The target is a DUF4143 domain-containing protein from Bacteroidales.

Target sequence: MLLENLVAIQLFRIYGHDFDNGRVFFYHDGYEVDFYIPDDELAIQVSCSLRDEETRKRETEALQKLPHRLSCRRRLILTYDEEETISDKHGTIEVLPVWKWLLEVTQ

Starting minibinder: NLTKAEKAYLTLVDIALGDMSDEDKAYVMREIDARLEAKGLSVDDPNFAKELFHVVMAVVEAHRAQ

In silico complex, binder last:
Amino acid sequence: MLLENLVAIQLFRIYGHDFDNGRVFFYHDGYEVDFYIPDDELAIQVSCSLRDEETRKRETEALQKLPHRLSCRRRLILTYDEEETISDKHGTIEVLPVWKWLLEVTQ
Amino acid sequence: NLTKAEKAYLTLVDIALGDMSDEDKAYVMREIDARLEAKGLSVDDPNFAKELFHVVMAVVEAHRAQ
């Protein structure tokens, strides 16, 4: 199973699949952000690893561009096992392992 | 009463196994249990959630690659 699919399924369980409410979006307009949740102003990228510099740049830059278009209270990169905080002019981007995120979102 | 970590584990397993047959689920669960036992991992371990996630993903990915 791709890590992105696991995250997508959990997001749909949390926020529902009610397309009339637009609870989980896939953002694609010149750059890609895997998920945006308007209710929480939450943007999420999923990548197995950021060790590849091209991947790191692409995922991070998209999250730095997004606040120009949409309100972002929290910006996440969910990974297999990496954890980091990236600071920029919009605040922080949190890099979290998916296992830690699953604990965070489980009631 | 399930702990938060146990609830997260059940969610992870449910999603990762997906719509596998009951036979495949039983097989995969036995492989997961065997790897957890080999590690000596218990629910009281502070690394339980992390190690569990890695074991589940590794077993499921290996099974689906067959």

All structures here are computed models of the binder with its target, and every binding outcome is a prediction drawn from them.

## Mutant 1: A16L, A49P

Ala16, in the binder's first helix, only grazed the target's Met1, while Ala49, in its third helix, lay against the target's Trp99 and Leu103. Predicted binding improved, and this mutant became the template, the design on which further swaps were made. Leu16 reached the target's Leu2 and Leu6, and Pro49 kept alanine's partners. The added hydrophobic packing may explain the gain, though neither swap was tested alone.

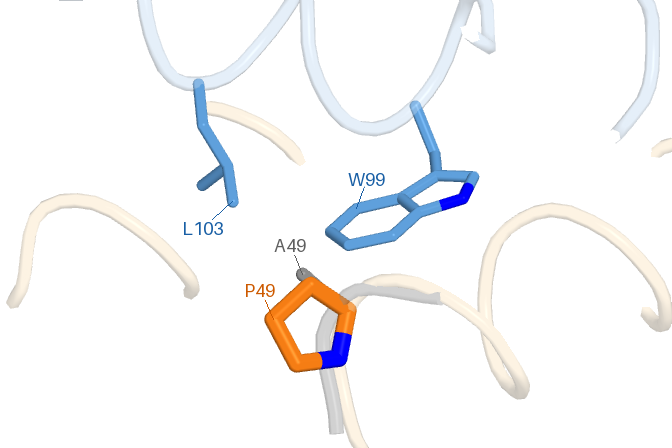
A49P beside the target's Trp99 and Leu103, with the old side chain gray, the new one orange and target residues blue. Here and below, any dashes link polar atoms that lie close in one sampled model; the discussion ignores those that don't recur across predictions.

## Mutant 2: K7S, P49G, K50V

The binder's Lys7 touched the target's Thr106 and hydrogen-bonded to the backbone of its Gln107. Pro49 and Lys50 both met the target's Trp99, and Pro49 also its Leu103. The modelled interaction became much weaker. Val50 still touched Trp99, but Ser7 lost the hydrogen bond and Gly49 gave up nearly all contact, probably because both were too small to reach.

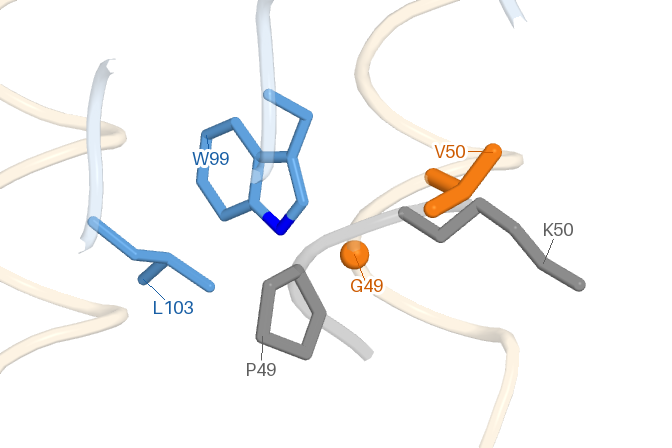
P49G and K50V near the target's Trp99 and Leu103.

## Mutant 3: L12I, D14S, K50F

In the template, Leu12 touched the target's Leu6, Asp14 formed a salt bridge with its Arg13, and Lys50 rested on its Trp99. Predicted binding fell sharply, and the binder could not be placed reliably. Serine cannot form a salt bridge, which may have contributed, but there were no dependable contacts to show which swap mattered.

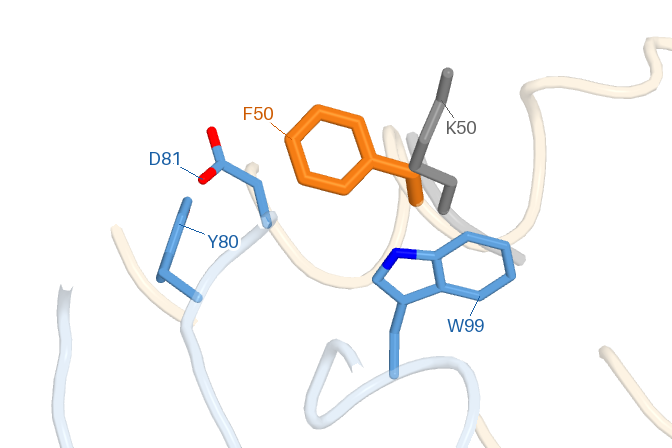
K50F with the target's Tyr80, Asp81 and Trp99.

## Mutant 4: A8K, L12W, I15L

The binder's Ala8 contacted the target's Thr106, and Leu12 its Leu6. Ile15 nestled among the target's Leu6, Ile9, Gln10 and Arg13. Predicted binding was greatly reduced, with no trustworthy pose. Lysine and tryptophan may have crowded this face of the helix, and leucine, although the same size as isoleucine, branches differently.

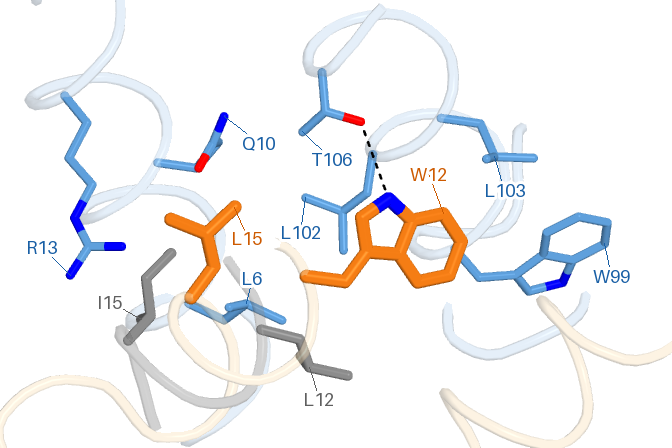
I15L and L12W among the target's Leu6, Gln10, Arg13, Trp99, Leu102, Leu103 and Thr106.

## Mutant 5: K50R, R64K

The binder's Lys50 lay on the target's Trp99, and Arg64 on its Leu2. Predicted binding was essentially unchanged, so the template was kept. Both contacts survived, and Arg50 added a salt bridge to the target's Asp81. Such a bridge may be worth little if water already solvates both charges well.

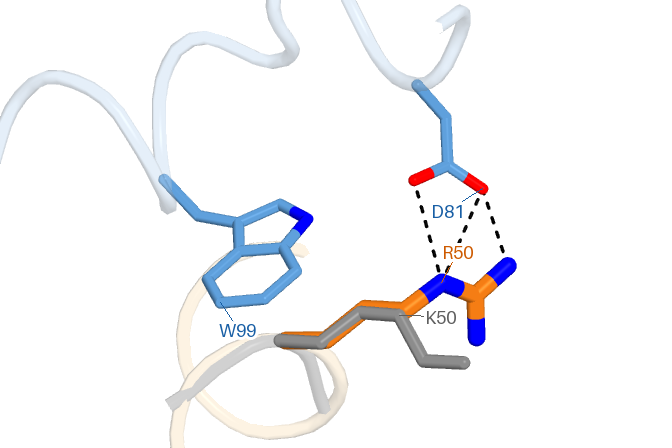
K50R beside the target's Asp81 and Trp99.

## Mutant 6: L16V, H54R

The binder's Leu16 leaned on the target's Leu2 and Leu6, and His54 on its Tyr80. This pair of swaps weakened the modelled interaction. The shorter Val16 only brushed the two leucines, and Arg54 found no stable partner. Either loss of packing could account for the decline.

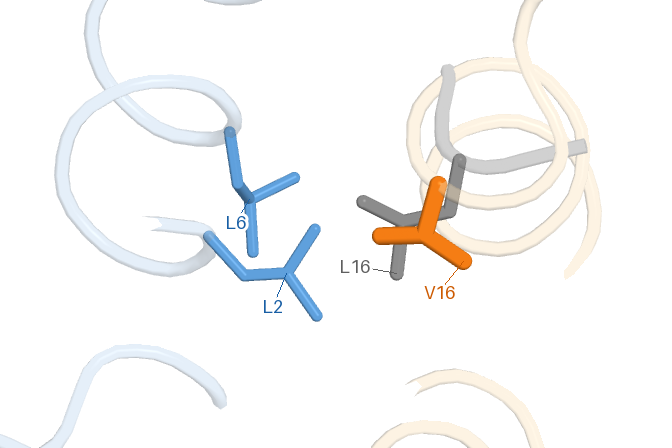
L16V facing the target's Leu2 and Leu6.

## Mutant 7: A8L, D14V, M57I

The binder's Ala8 touched the target's Thr106, Asp14 paired with its Arg13, and Met57 spanned its Leu2, Leu3 and Tyr80. Predicted binding was reduced. Leu8 reached the target's Leu102 and Leu103, but Val14 could not keep the salt bridge and Ile57 no longer met Leu3. The binder's Ile15 also slipped off Arg13. These losses apparently outweighed any benefit from Leu8.

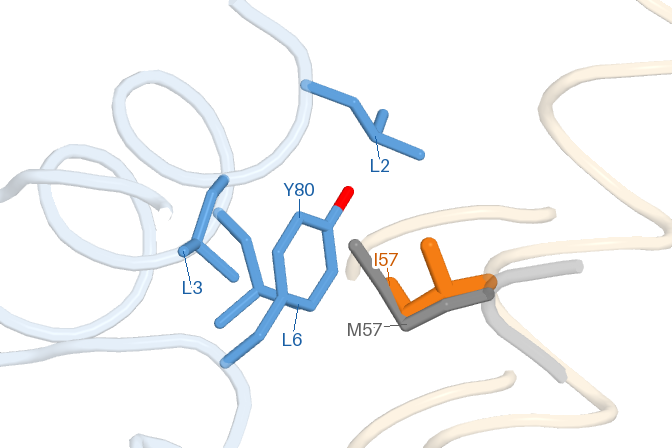
M57I with the target's Leu2, Leu3, Leu6 and Tyr80.

## Mutant 8: L12A, F48N, M57F

The binder's Leu12 touched the target's Leu6, and Met57 its Leu2, Leu3 and Tyr80. Phe48, in a binder loop, had no lasting target contact. The modelled interaction grew stronger, and this mutant became the new template.

Phe57 kept methionine's partners, Ala12 just grazed the target's Leu102, and Asn48 stayed clear. The binder's Ala8 shifted from the target's Thr106 to its Leu102 and Leu103. A rigid ring at 57 may fill its hydrophobic site better, and a small residue at 12 may let the helix settle, but these contributions cannot be separated.

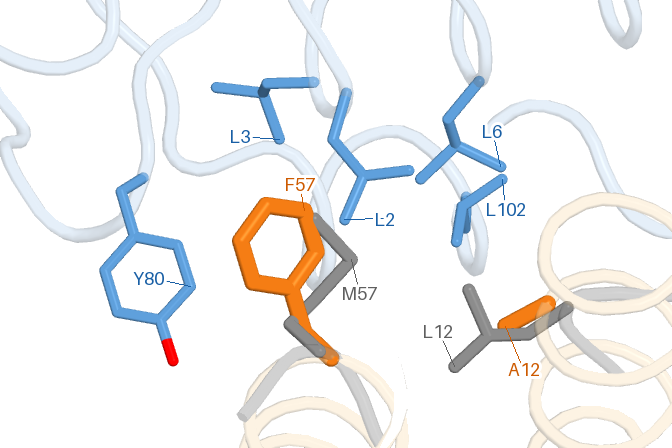
M57F and L12A with the target's Leu2, Leu3, Leu6, Tyr80 and Leu102.

## Mutant 9: I15F, K50V

The binder's Ile15 still sat among the target's Leu6, Ile9, Gln10 and Arg13, and Lys50 against its Trp99. Predicted binding dropped steeply, leaving no reliable arrangement of the complex. Phenylalanine may have been the wrong shape for the site at 15, although Val50 could share the responsibility.

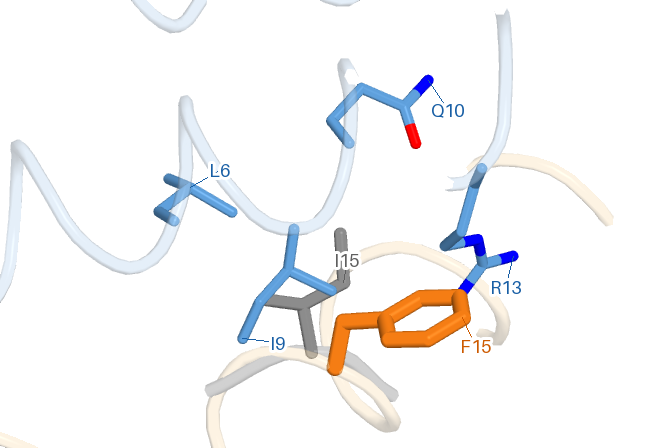
I15F, overlaid on the template's pose, with the target's Leu6, Ile9, Gln10 and Arg13.

## Mutant 10: F53Y, E61A

The binder's Phe53 was surrounded by the target's Leu6, Tyr80, Val98, Trp99 and Leu102, whereas Glu61 hardly touched its Leu2. The modelled interaction got weaker. Tyr53 retained only Trp99 and Leu102, while Ala61 remained marginal. The likely cause was tyrosine's hydroxyl, which adds length and is costly to bury in a nonpolar pocket.

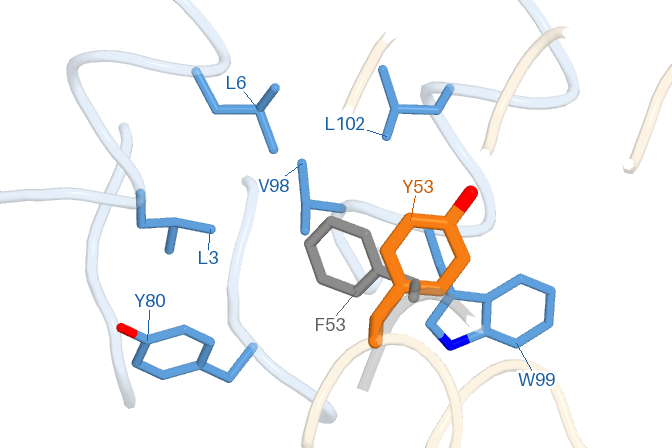
F53Y among the target's Leu3, Leu6, Tyr80, Val98, Trp99 and Leu102.

## Mutant 11: I15T, F57Q, V60S

The binder's Ile15 occupied its site by the target's Leu6 and Ile9, Phe57 covered the target's Leu2, Leu3 and Tyr80, and Val60 also met Leu2. Predicted binding was far lower, and no convincing pose emerged. Each swap made a nonpolar contact residue polar, which presumably removed much of the drive to bury these surfaces.

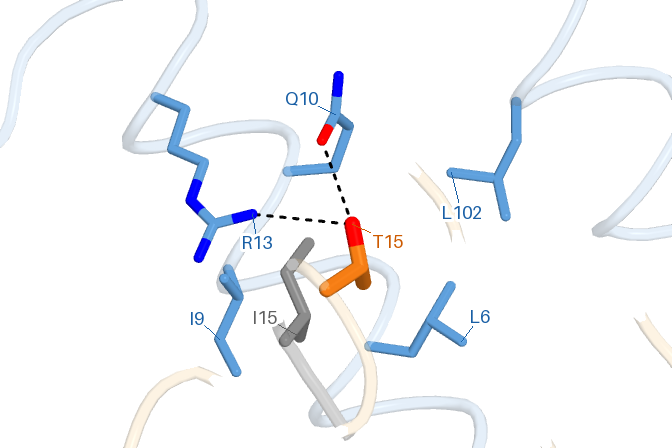
I15T near the target's Leu6, Ile9, Gln10, Arg13 and Leu102.

## Mutant 12: K50E, E61Y

The binder's Lys50 rested on the target's Trp99, and Glu61 skimmed its Leu2. The modelled interaction stayed about the same, and the template was retained. Glu50 still touched Trp99, and Tyr61 packed against Leu2. Since both arginine and glutamate were tolerated at 50, the sign of the charge there seemed to matter little.

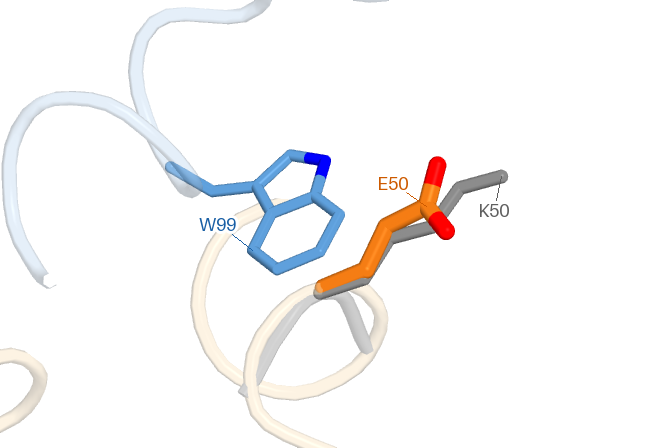
K50E against the target's Trp99.

## Mutant 13: I15D, K50D

Aspartate replaced both the binder's Ile15, which touched the target's Leu6, Ile9, Gln10 and Arg13, and its Lys50, which touched the target's Trp99. A large reduction in predicted binding followed, with the binder's position left uncertain. Even with Arg13 nearby, a charge against Leu6 and Ile9 was probably unfavorable. Aspartate also tends to destabilize helices.

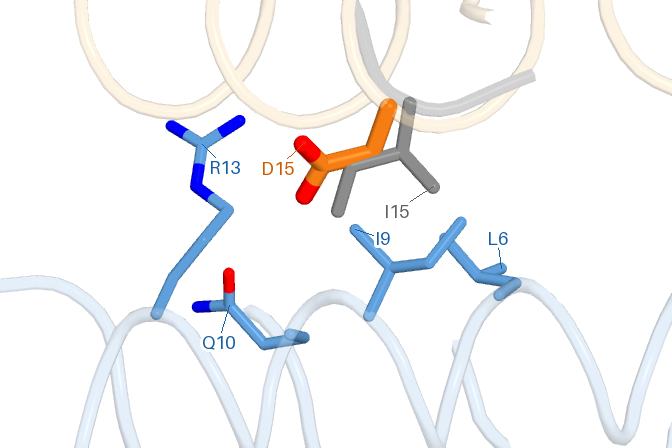
I15D, superimposed on the template's pose, with the target's Leu6, Ile9, Gln10 and Arg13.

## Mutant 14: L16A, H54D

The binder's Leu16 contacted the target's Leu2 and Leu6, and His54 its Tyr80. Predicted binding declined. Asp54 kept the Tyr80 contact and added a hydrogen bond to it, but Ala16 scarcely reached Leu2, and the binder's Val60 lost that leucine. As in mutant 6, shortening residue 16 may have loosened this patch, though position 54 changed both times too.

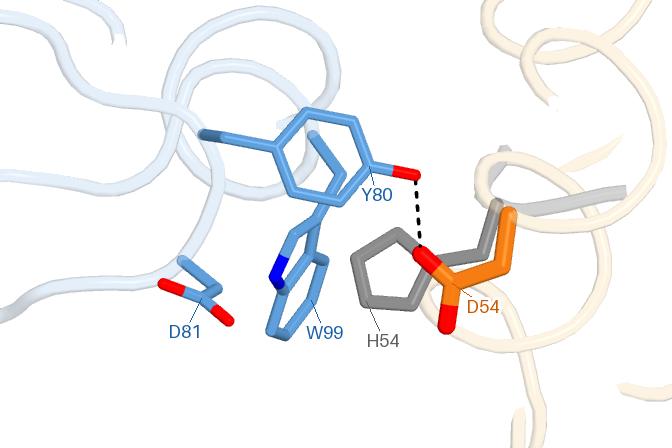
H54D with the target's Tyr80, Asp81 and Trp99.

## Mutant 15: K7S, K50M

The binder's Lys7 touched the target's Thr106 and hydrogen-bonded to its Gln107 backbone, while Lys50 met its Trp99. The modelled interaction weakened greatly. Met50 spread across the target's Asp81, Pro97 and Trp99, but Ser7 lost the hydrogen bond, and the binder's Lys4 left the target's Leu103 and Thr106. Together with mutant 2, this suggested that Lys7 anchors the binder to the target's C-terminal end, although K7S was never tested alone.

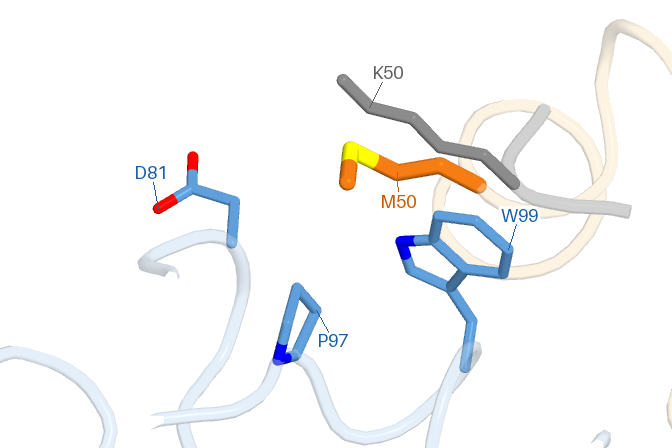
K50M beside the target's Asp81, Pro97 and Trp99.

## Mutant 16: A12V, I15F, F57I

The binder's Ala12 lightly touched the target's Leu102, Ile15 met its Leu6, Ile9, Gln10 and Arg13, and Phe57 its Leu2, Leu3 and Tyr80. Predicted binding was much reduced, and the model gave no dependable pose. All the new residues were hydrophobic, so poor fit seemed a likelier cause than polarity.

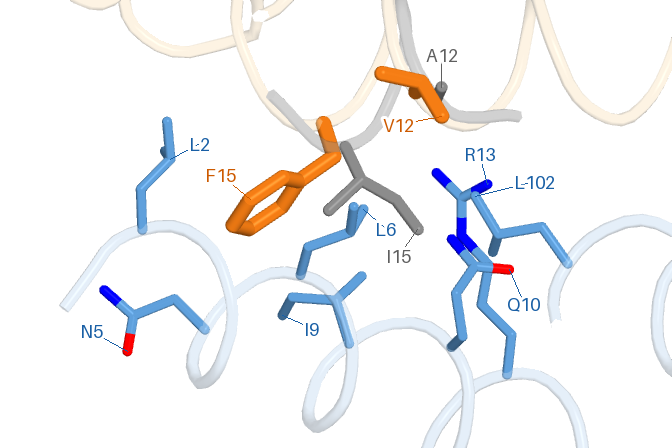
I15F and A12V with the target's Leu2, Asn5, Leu6, Ile9, Gln10, Arg13 and Leu102.

## The final design

Mutant 8 was the best design overall, carrying A16L and A49P along with L12A, F48N and M57F. Its interface was modelled with confidence, and its predicted binding was greatly improved over the start.

Final sequence: NLTKAEKAYLTAVDILLGDMSDEDKAYVMREIDARLEAKGLSVDDPNNPKELFHVVFAVVEAHRAQ

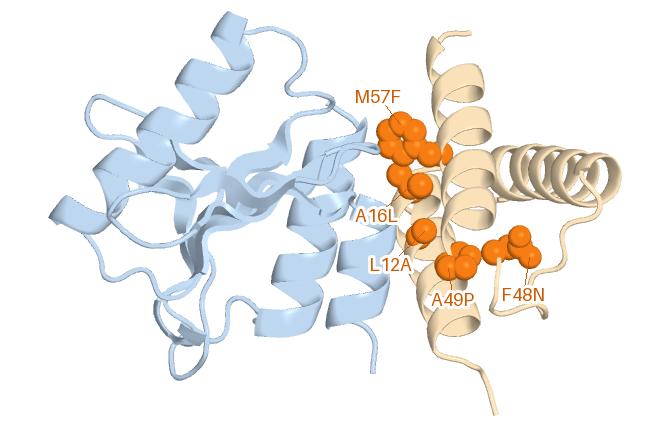
The final complex, with the target pale blue, the binder pale orange and the side chains that differ from the start as orange spheres.

## What the target wants

The predictions favored closely fitted nonpolar side chains on the binder's first and third helices. Phe53 filled the pocket by the target's Val98, Trp99 and Leu102. Leu16, Phe57 and Val60 covered the patch around the target's Leu2, while Pro49 and His54 met its Trp99 and Tyr80, respectively. Ile15 fitted beside the target's Leu6 and Ile9, and every mutant that replaced it lost a reliable pose. Alanine suited binder positions 8 and 12.

Among polar contacts, the models favored a long Lys7 reaching the target's Gln107 backbone and an acidic Asp14 paired with its Arg13. Binder position 50 accepted long side chains of either charge, and extra contacts at 50 or 61 brought no evident gain.

The predictions argued against shortening binder residues 7 or 16, adding a hydroxyl at 53, making the hydrophobic contacts polar, or placing β-branched residues at 12 or 57. Because every mutant combined swaps, these preferences for individual positions remain inferences.